Design review of a minibinder against a Kribbella ArsR family transcriptional regulator

The target is an ArsR family transcriptional regulator from Kribbella.

Target sequence: MDNSLAERLARLERRLAALESTASTARSPVITADAVLESLREQVSPPGAVLSAGTVTLPTTGLVEWQNAHPTADLLEADWSTRASALAALANPIRLKLLQQILAGRTSVTALGEVEGLGTSGQIYHHLRHLTAEGWLHTPTRATYTIPTPRLPALLTLLTALTP

Starting binder sequence: DKEVPAKFKFDEDEPGVLIVEIDGKEHEIPANYKNSEPFEWYRVPDTGEIAFKARFEFEGKTYLAKVEREPNTDEIKGKLTELKQ

Predicted complex (target, then binder):
Amino acid sequence: MDNSLAERLARLERRLAALESTASTARSPVITADAVLESLREQVSPPGAVLSAGTVTLPTTGLVEWQNAHPTADLLEADWSTRASALAALANPIRLKLLQQILAGRTSVTALGEVEGLGTSGQIYHHLRHLTAEGWLHTPTRATYTIPTPRLPALLTLLTALTP
Amino acid sequence: DKEVPAKFKFDEDEPGVLIVEIDGKEHEIPANYKNSEPFEWYRVPDTGEIAFKARFEFEGKTYLAKVEREPNTDEIKGKLTELKQ
């Protein structure tokens, strides 16, 4: 048996063992903070790391899953001021409502204009241009605005962190 | 830092694992902090879209991989960069 085949078999056996363990505990599907933190703690050394992860189903994309981990040292050494313009684009009630409606499936200016309180079509277009310029939206086809898939984890993680 | 020739594939049996071939040798990069830092990935199972970014060590050198598969395609695009020591 060549090494490539043996490596594939080992990987499959590992997956089978994991699935059998998960099936044995399937009647308790709740993800606990203790399990996630313990796993991270086993993998890091001081000054640690920050982990975010998600498994979400959205009307526009279906299932999206992610895992992002960054060493604390890297976070503390980064230039945080370069992130200010992207954050400023989110710091507006109308722009946040527009993003929420877009995630719900209202991707055209016409559809967004049907939502009360978002303003005129011209005002909506102005906000959409601002979000697009800062990378929170893109136009994959003419006249539609969607959140780029690479930006969804960041947006949802930020909203989670801001939840009172 | 310099770009290095490499071939990429995703492990279809273990989501979140990238396989990188450097100089004819394969290396698995699982999406966990122990084997790569930083690491980032997302996937959209319905379309097959995947993106993966990881910094790892292989044979005494440090690399940064950025690899993706576009929605509804089998084509993988990637860049491997050897980082200065």
């Amino acid at each position: 048996m060549d090494n490539s085949l043996a490596e594939r078999l080992a990987r499959l056996e590992r997956r089978l063992a994991a699935l059998e363990s998960t099936a044995s505990t399937a009647r308790s599907p709740v993800i606990t903070a203790d399990a996630v933190l313990e796993s991270l703690r086993e993998q890091v050394s001081p000054p640690g790391a920050v982990l975010s992860a998600g498994t979400v189903t959205l009307p526009t994309t279906g299932l999206v899953e992610w895992q992002n981990a960054h060493p604390t040292a890297d976070l503390l050494e980064a230039d945080w001021s370069t992130r200010a313009s992207a954050l400023a684009a989110l710091a507006n009630p109308i722009r946040l409502k527009l993003l929420q409606q877009i995630l719900a499936g209202r991707t055209s200016v016409t559809a967004l204009g049907e939502v009360e309180g978002l303003g005129t079509s011209g005002q909506i277009y102005h906000h959409l241009r601002h979000l697009t310029a800062e990378g929170w939206l893109h136009t994959p086809t003419r006249a539609t605005y969607t959140i780029p898939t690479p930006r969804l984890p960041a947006l949802l993680t930020l909203l989670t962190a801001l939840t009172p | 830092d310099k770009e290095v020739p490499a071939k990429f594939k995703f492990d279809e049996d273990e989501p979140g694992v990238l396989i990188v071939e450097i100089d004819g040798k394969e290396h698995e990069i699982p999406a966990n902090y122990k084997n790569s830092e930083p690491f980032e990935w997302y996937r959209v199972p319905d379309t097959g879209e995947i993106a993966f970014k990881a910094r790892f060590e292989f044979e005494g050198k440090t690399y940064l991989a950025k690899v993706e598969r576009e929605p509804n395609t089998d084509e993988i695009k990637g860049k491997l960069t050897e980082l200065k020591q």

None of these binders has been made or tested; their structures and binding effects are all predictions.

The first variant makes P38S and P45V. In the starting binder, P38 lies on strand 4 against target H70, and P45 sits in the following loop against target L63. For this pair, predicted binding is higher. S38 still meets H70, while V45 adds a backbone hydrogen bond to L63 and binder V44 reaches target T61. Proline has no amide hydrogen to donate, so valine probably extends the pairing between binder and target strands. Both edits enter the working design.

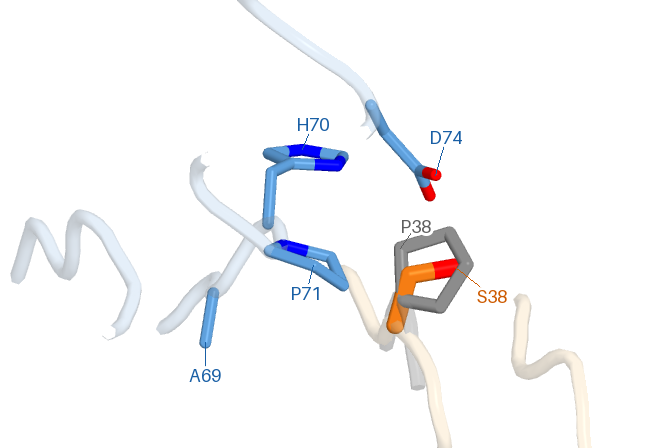
P38S beside target A69, H70, P71 and D74, with the old side chain gray, the new one orange and target residues blue. Here and below, any dashes link polar atoms that lie close in one sampled model; some don't hold up in repeat predictions, and the text doesn't count them.

Next come S38A, R43K and E49R. S38 touches target H70, R43 forms a salt bridge with target E65, and E49, on strand 5, rests against target T149. Relative to the working design, these edits greatly weaken the predicted association. A38 shifts to target P71, K43 keeps only its backbone bond to E65, and R49 merely grazes target P150. Lysine preserves the charge but may lack the reach for this salt bridge.

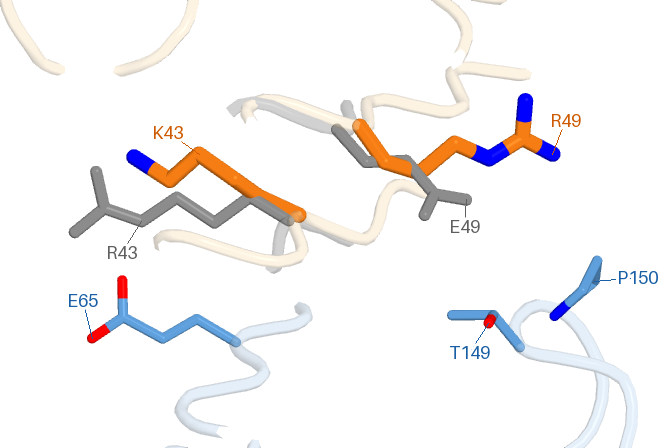
R43K and E49R with target E65, T149 and P150.

Another variant combines F39I with R43K and E49A. F39, on strand 4, lies across target Q67, N68 and A69, while R43 and E49 meet target E65 and T149. The modelled complex binds less tightly than the working design. I39 and K43 retain only backbone bonds, and A49 has no steady contact, suggesting that strand pairing needs support from side chains.

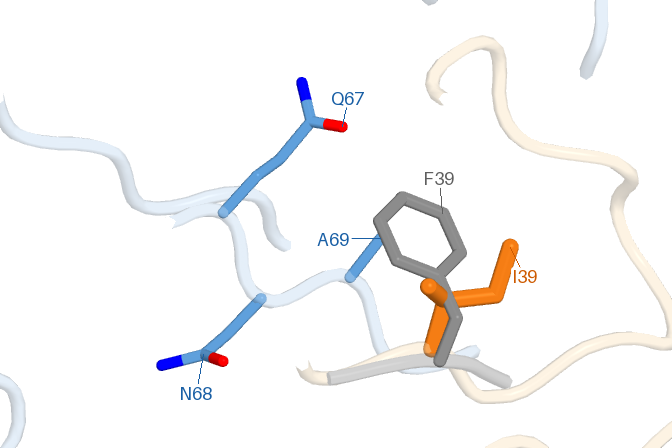
F39I with target Q67, N68 and A69.

N32V, F39N and E49Q change a loop residue that skims target Q43, the ring over target Q67 to A69, and the glutamate at target T149. Swap these in and the binder is predicted to end up much weaker. No reliable pose emerges, so the new contacts are unknown; losing the aromatic ring is one possible cause.

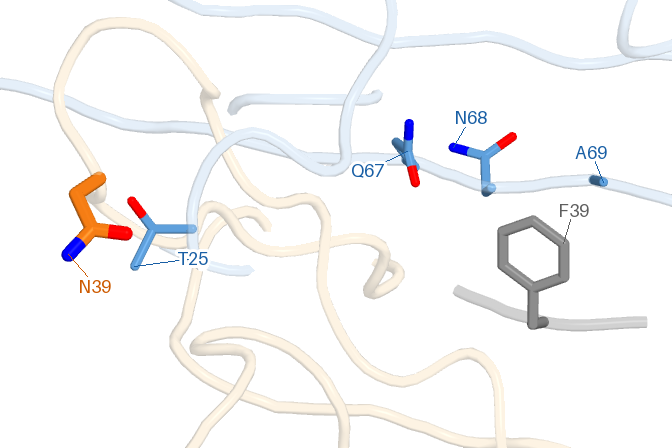
F39N, laid onto the earlier design's pose, near target Q67, N68 and A69.

E37R, F39W and Y42L all fall on strand 4. E37 brushes target P71, F39 covers target Q67 to A69, and Y42 lies against target W66, T149 and P150. For this set, predicted binding is lower. Yet R37 gains a salt bridge to target D74, W39 hydrogen-bonds to Q67 as binder W41 loses such a bond, and L42 trades P150 for target V64 and P153. The contacts do not readily explain the loss.

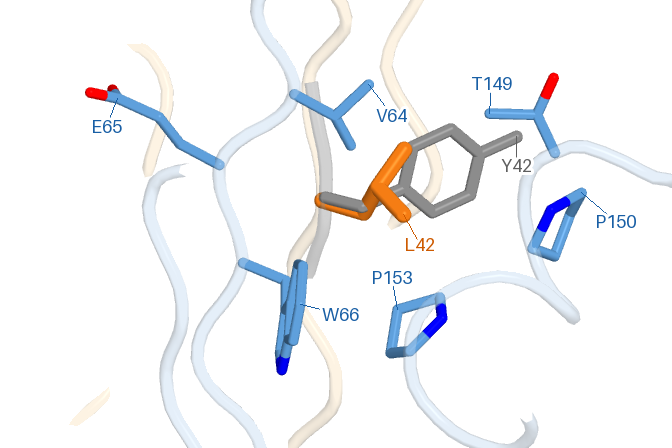
Y42L among target V64, W66, T149, P150 and P153.

F39W is then tried with W41L and V45L. Beside F39's patch, W41 spans target E65, W66 and Q67, and V45 contacts target L63. Relative to the working design, the edits sharply weaken the computed association. The strand pairing survives and L45 reaches E65, but W39 loses target N68 and L41 makes only backbone bonds. Leucine is probably too small to replace the broad indole ring.

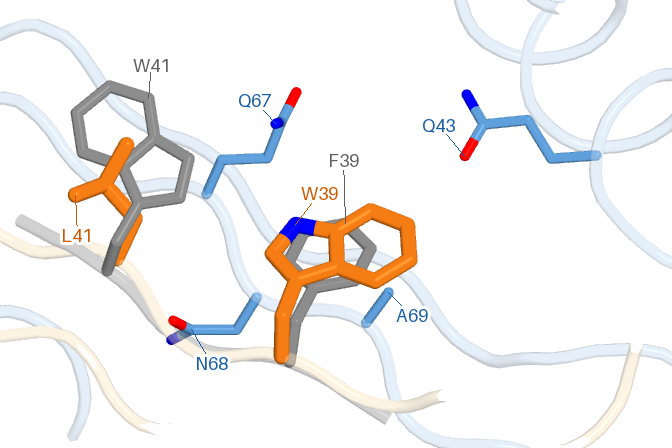
F39W and W41L near target Q43, Q67, N68 and A69, with the old binder laid onto the new pose.

The next variant carries Y33M, E40Q and Y42L. Loop residue Y33 touches target Q43 and V44, E40 on strand 4 hydrogen-bonds to target H70, and Y42 meets target W66, T149 and P150. This complex is predicted to bind less tightly than the working design. M33 exchanges V44 for target A69, Q40 stays near H70 without the bond, and L42 contacts target V64, T149 and P153. The missing bond or either missing ring could be responsible.

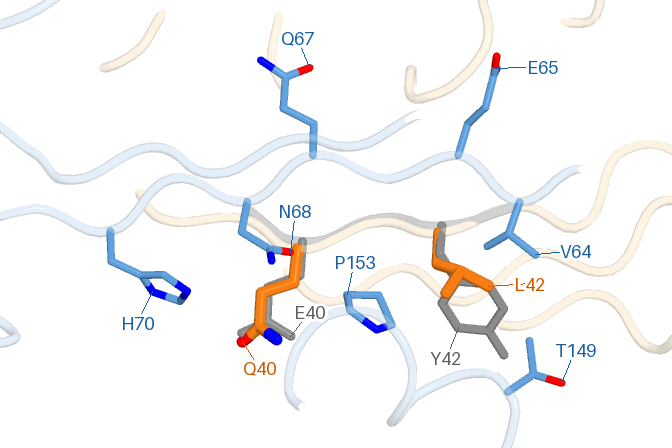
Y42L and E40Q with target V64, N68, H70, T149 and P153.

K34S, Y42M and A51N alter a loop lysine against target Q43, the tyrosine at target W66, T149 and P150, and a strand 5 alanine with no lasting contact. Swap them in and the result is a stronger predicted binder. S34 largely lets go of Q43. M42 keeps W66 and T149 and reaches target P153, while N51 takes over P150, so together they may cover this patch more fully. Binder A31 and W41 also gain backbone bonds to target Q67 and N68, respectively. All three edits join the working design.

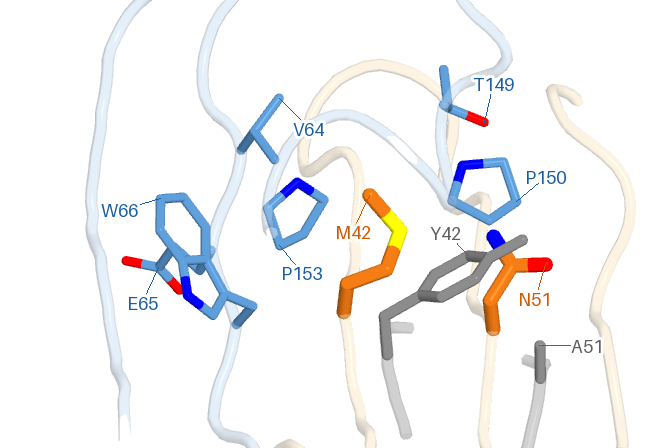
Y42M and A51N with target W66, T149, P150 and P153.

F39E and R55N replace the ring over target Q67 to A69 and the strand 5 arginine that forms a salt bridge with target D74. For this pair, predicted binding is far lower. The binder cannot be placed with confidence, so it is only a guess that removing both the ring and the bridge is the cause.

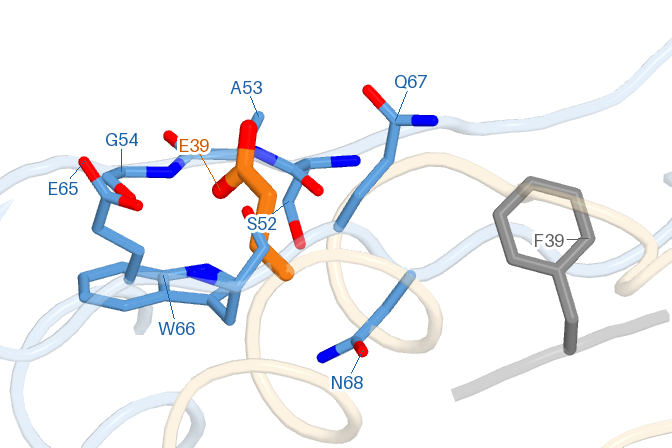
F39E, laid onto the earlier design's pose, near target E65, W66, Q67 and N68.

S38V, R43W and V45K follow. S38 now only skims the target around H70, R43 pairs with target E65, and V45 rests on target L63. Relative to the working design, the edits greatly weaken the modelled association. W43 touches E65 but cannot form a salt bridge, K45 keeps the L63 contacts, and binder V44 leaves target T61. The lost charge pair is a likely contributor, as with R43K.

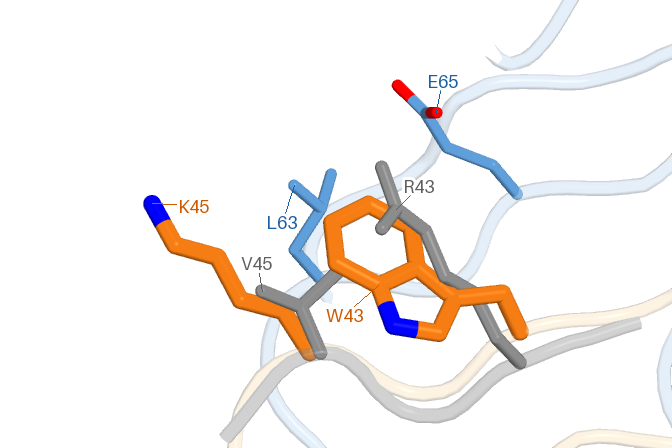
R43W and V45K with target L63 and E65.

D11E and V45I change a loop residue with no steady target contact and the valine on target L63. The predicted complex binds less tightly than the working design. E11 stays uninvolved. I45 extends to target E65, while binder R43 no longer nestles against E65, nor binder W41 against target W66 and Q67. The larger side chain may crowd its neighbours.

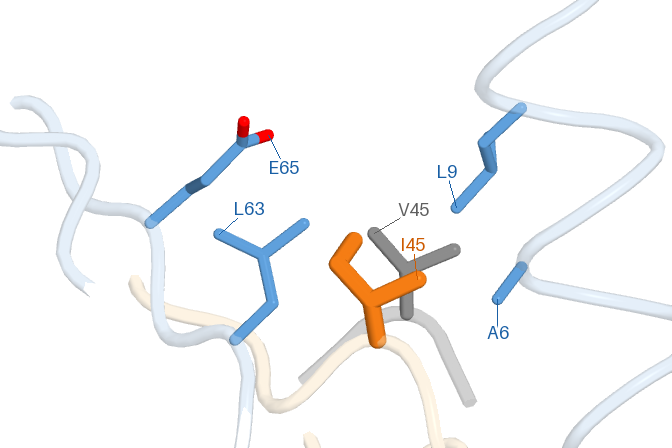
V45I near target L63 and E65, with the old binder laid onto the new pose.

A31G, E40N and E49A each alter a hydrogen-bonding residue: loop residue A31 bonds through its backbone to target Q67, E40 to target H70, and E49 to target T149. Swap these in and the binder is expected to end up weaker. G31 keeps its bond, and N40 bonds to target N68 and H70 but no longer lies against the histidine. A49 loses T149 entirely. Shorter side chains probably leave these surfaces less well covered.

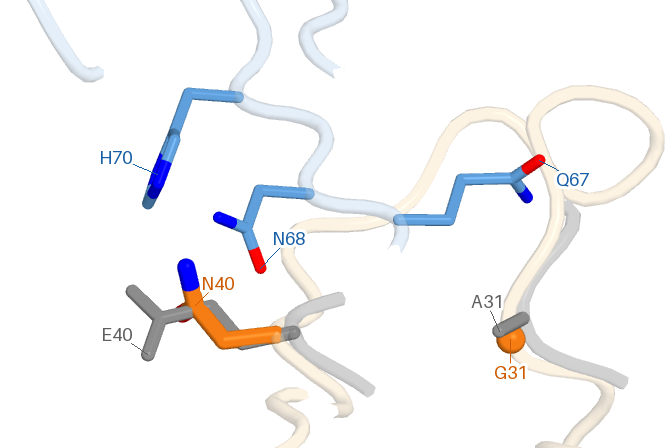
E40N and A31G with target Q67, N68 and H70.

S38P and E40M restore the starting proline where serine lightly touches the target, and replace the glutamate against target N68 and H70. For these edits, computed binding is much lower. P38 leans on target P71, and M40 keeps only N68. Losing the polar partner for H70 is a plausible cause, though proline may also strain the strand.

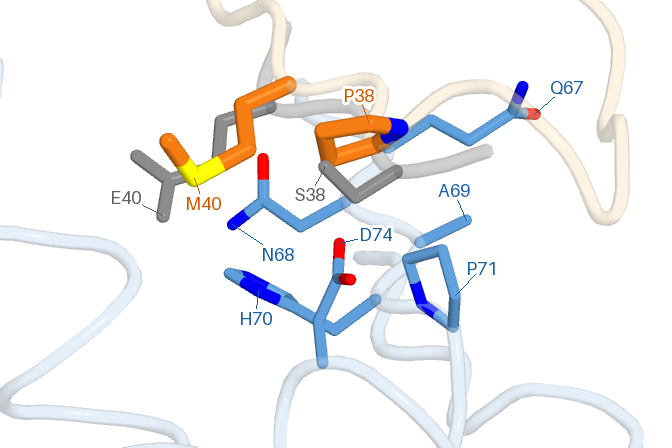
E40M and S38P with target N68, H70 and P71.

D11E returns alongside F39R and N51E. D11 has no steady partner, F39 covers target Q67 to A69, and N51 touches target P150. Relative to the working design, this combination weakens the predicted association. E11 still makes no lasting contact and E51 keeps P150, but R39 holds only its backbone bond to A69, and contacts shift in the binder loop around Y33. A flexible, charged chain seems a poor substitute for the phenyl ring.

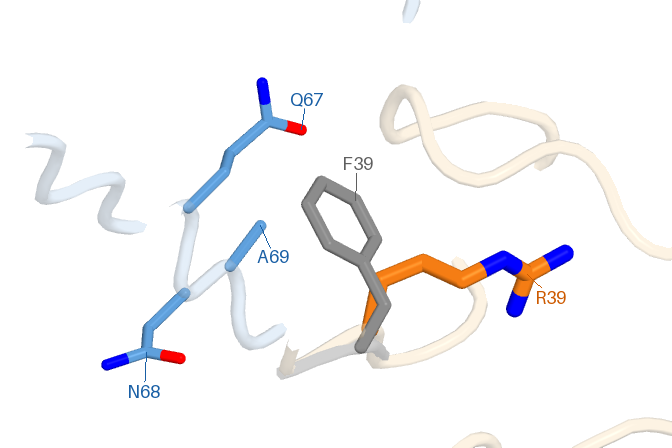
F39R with target Q67, N68 and A69.

Another variant makes P5E, Y33F and E37I. Loop residue P5 has no stable target contact, Y33 now lies against L40 and Q43 on a target helix, and E37 grazes target P71. The modelled complex binds more tightly than the working design. Contacts at positions 5 and 37 are unchanged, whereas F33 adds target V44, A49 and A69. Dropping the hydroxyl may let the ring settle into this mostly nonpolar pocket, although the other edits could contribute. All three are carried forward.

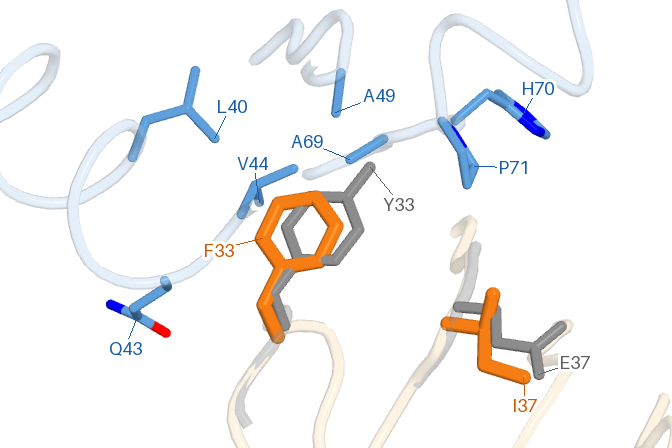
Y33F and E37I with target L40, Q43, V44, A49, A69 and P71.

F33L, I37P and M42Y change the ring in that pocket, the light contact with target P71, and the methionine on target W66, T149 and P153. Swap them in and the result is a weaker predicted binder. L33 loses target V44 and A49, P37 still grazes P71, and Y42 meets target P150 instead of P153. Binder E49 also loses its hydrogen bond to T149. An underfilled pocket is probably part of the cost.

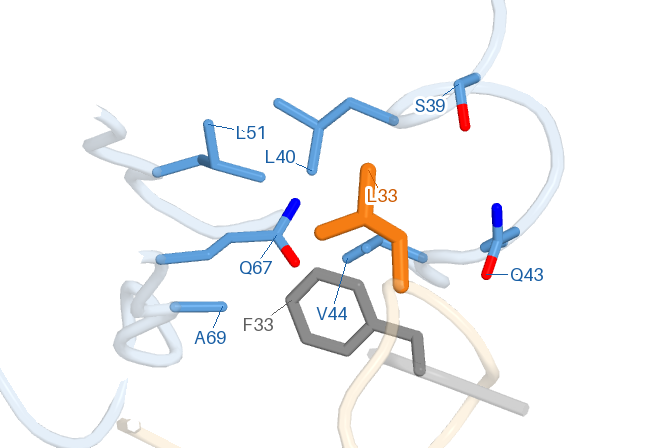
F33L with target L40, Q43, V44 and A69.

F33W comes with S34R and E49R. F33 occupies the same pocket, S34 brushes target Q43, and E49 hydrogen-bonds to target T149. For this variant, predicted binding is far lower. W33 moves from target A49 and A69 toward target S39 and L51, R34 leans on Q43, and R49 touches T149 without the bond. The indole may be too bulky for phenylalanine's seat, and the charge reversal may add to the loss.

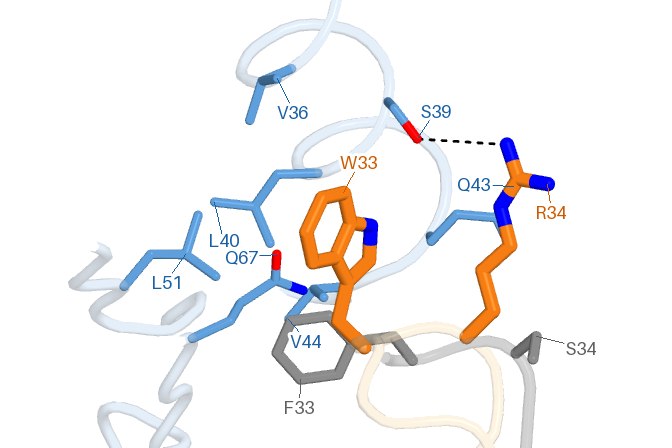
F33W and S34R with target S39, L40, Q43, V44 and L51.

S34K, I37E and M42Y restore three starting residues. S34 and I37 only skim target Q43 and P71, while M42 contacts target W66, T149 and P153. Relative to the working design, the reversions weaken the predicted association. K34 regains contact and a backbone bond with Q43, E37 remains marginal, and Y42 again trades P153 for target P150. The backbone bonds from binder A31 and W41 to target Q67 and N68 vanish, as in the other M42Y variant, which suggests that tyrosine seats the strand differently.

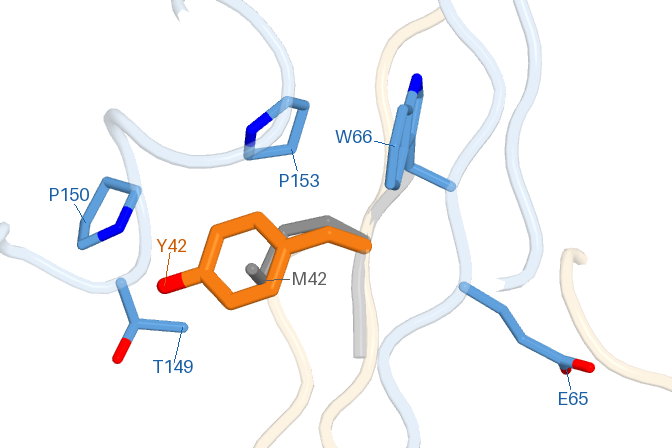
M42Y near target W66, T149, P150 and P153, with the old binder laid onto the new pose.

The best design overall carries P5E, Y33F, K34S, E37I, P38S, Y42M, P45V and A51N. It is predicted to bind far better than the start, and its interface is modelled with confidence.

Final binder sequence: DKEVEAKFKFDEDEPGVLIVEIDGKEHEIPANFSNSISFEWMRVVDTGEINFKARFEFEGKTYLAKVEREPNTDEIKGKLTELKQ

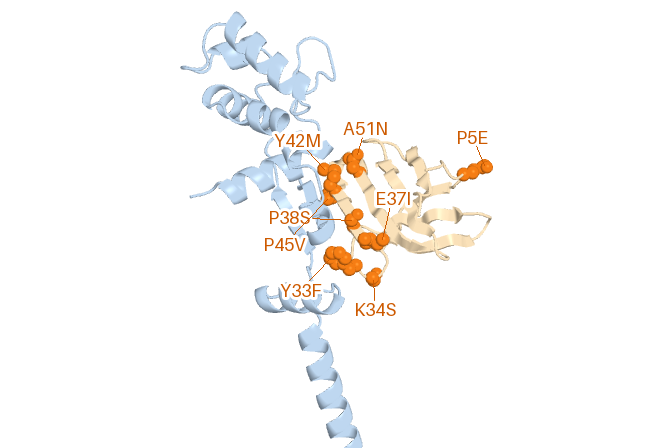
The whole final complex, with the target pale blue, the binder pale orange and side chains that differ from the start as orange spheres.

The predictions favor a binder that pairs a strand with the target's, through backbone bonds from binder positions 39, 41, 43 and 45 to target A69, Q67, E65 and L63. Because every variant combines edits, the preferences at single positions are inferences. Along that stretch of the binder, they point to phenylalanine at 39 and tryptophan at 41 for broad contact, glutamate at 40 for target H70, arginine at 43 for target E65, and a compact valine at 45.

On either side, the predictions favor binder F33 in the pocket lined by target L40, V44, A49 and A69, and binder M42, E49 and N51 sharing the surface of target W66, T149, P150 and P153. Binder R55 supplies a salt bridge to target D74. They argue against proline or larger side chains at binder position 45, leucine or tryptophan at 33, replacing the rings at 39 and 41, and giving up the charged residues at 40, 43 and 49, even for close relatives such as glutamine or lysine.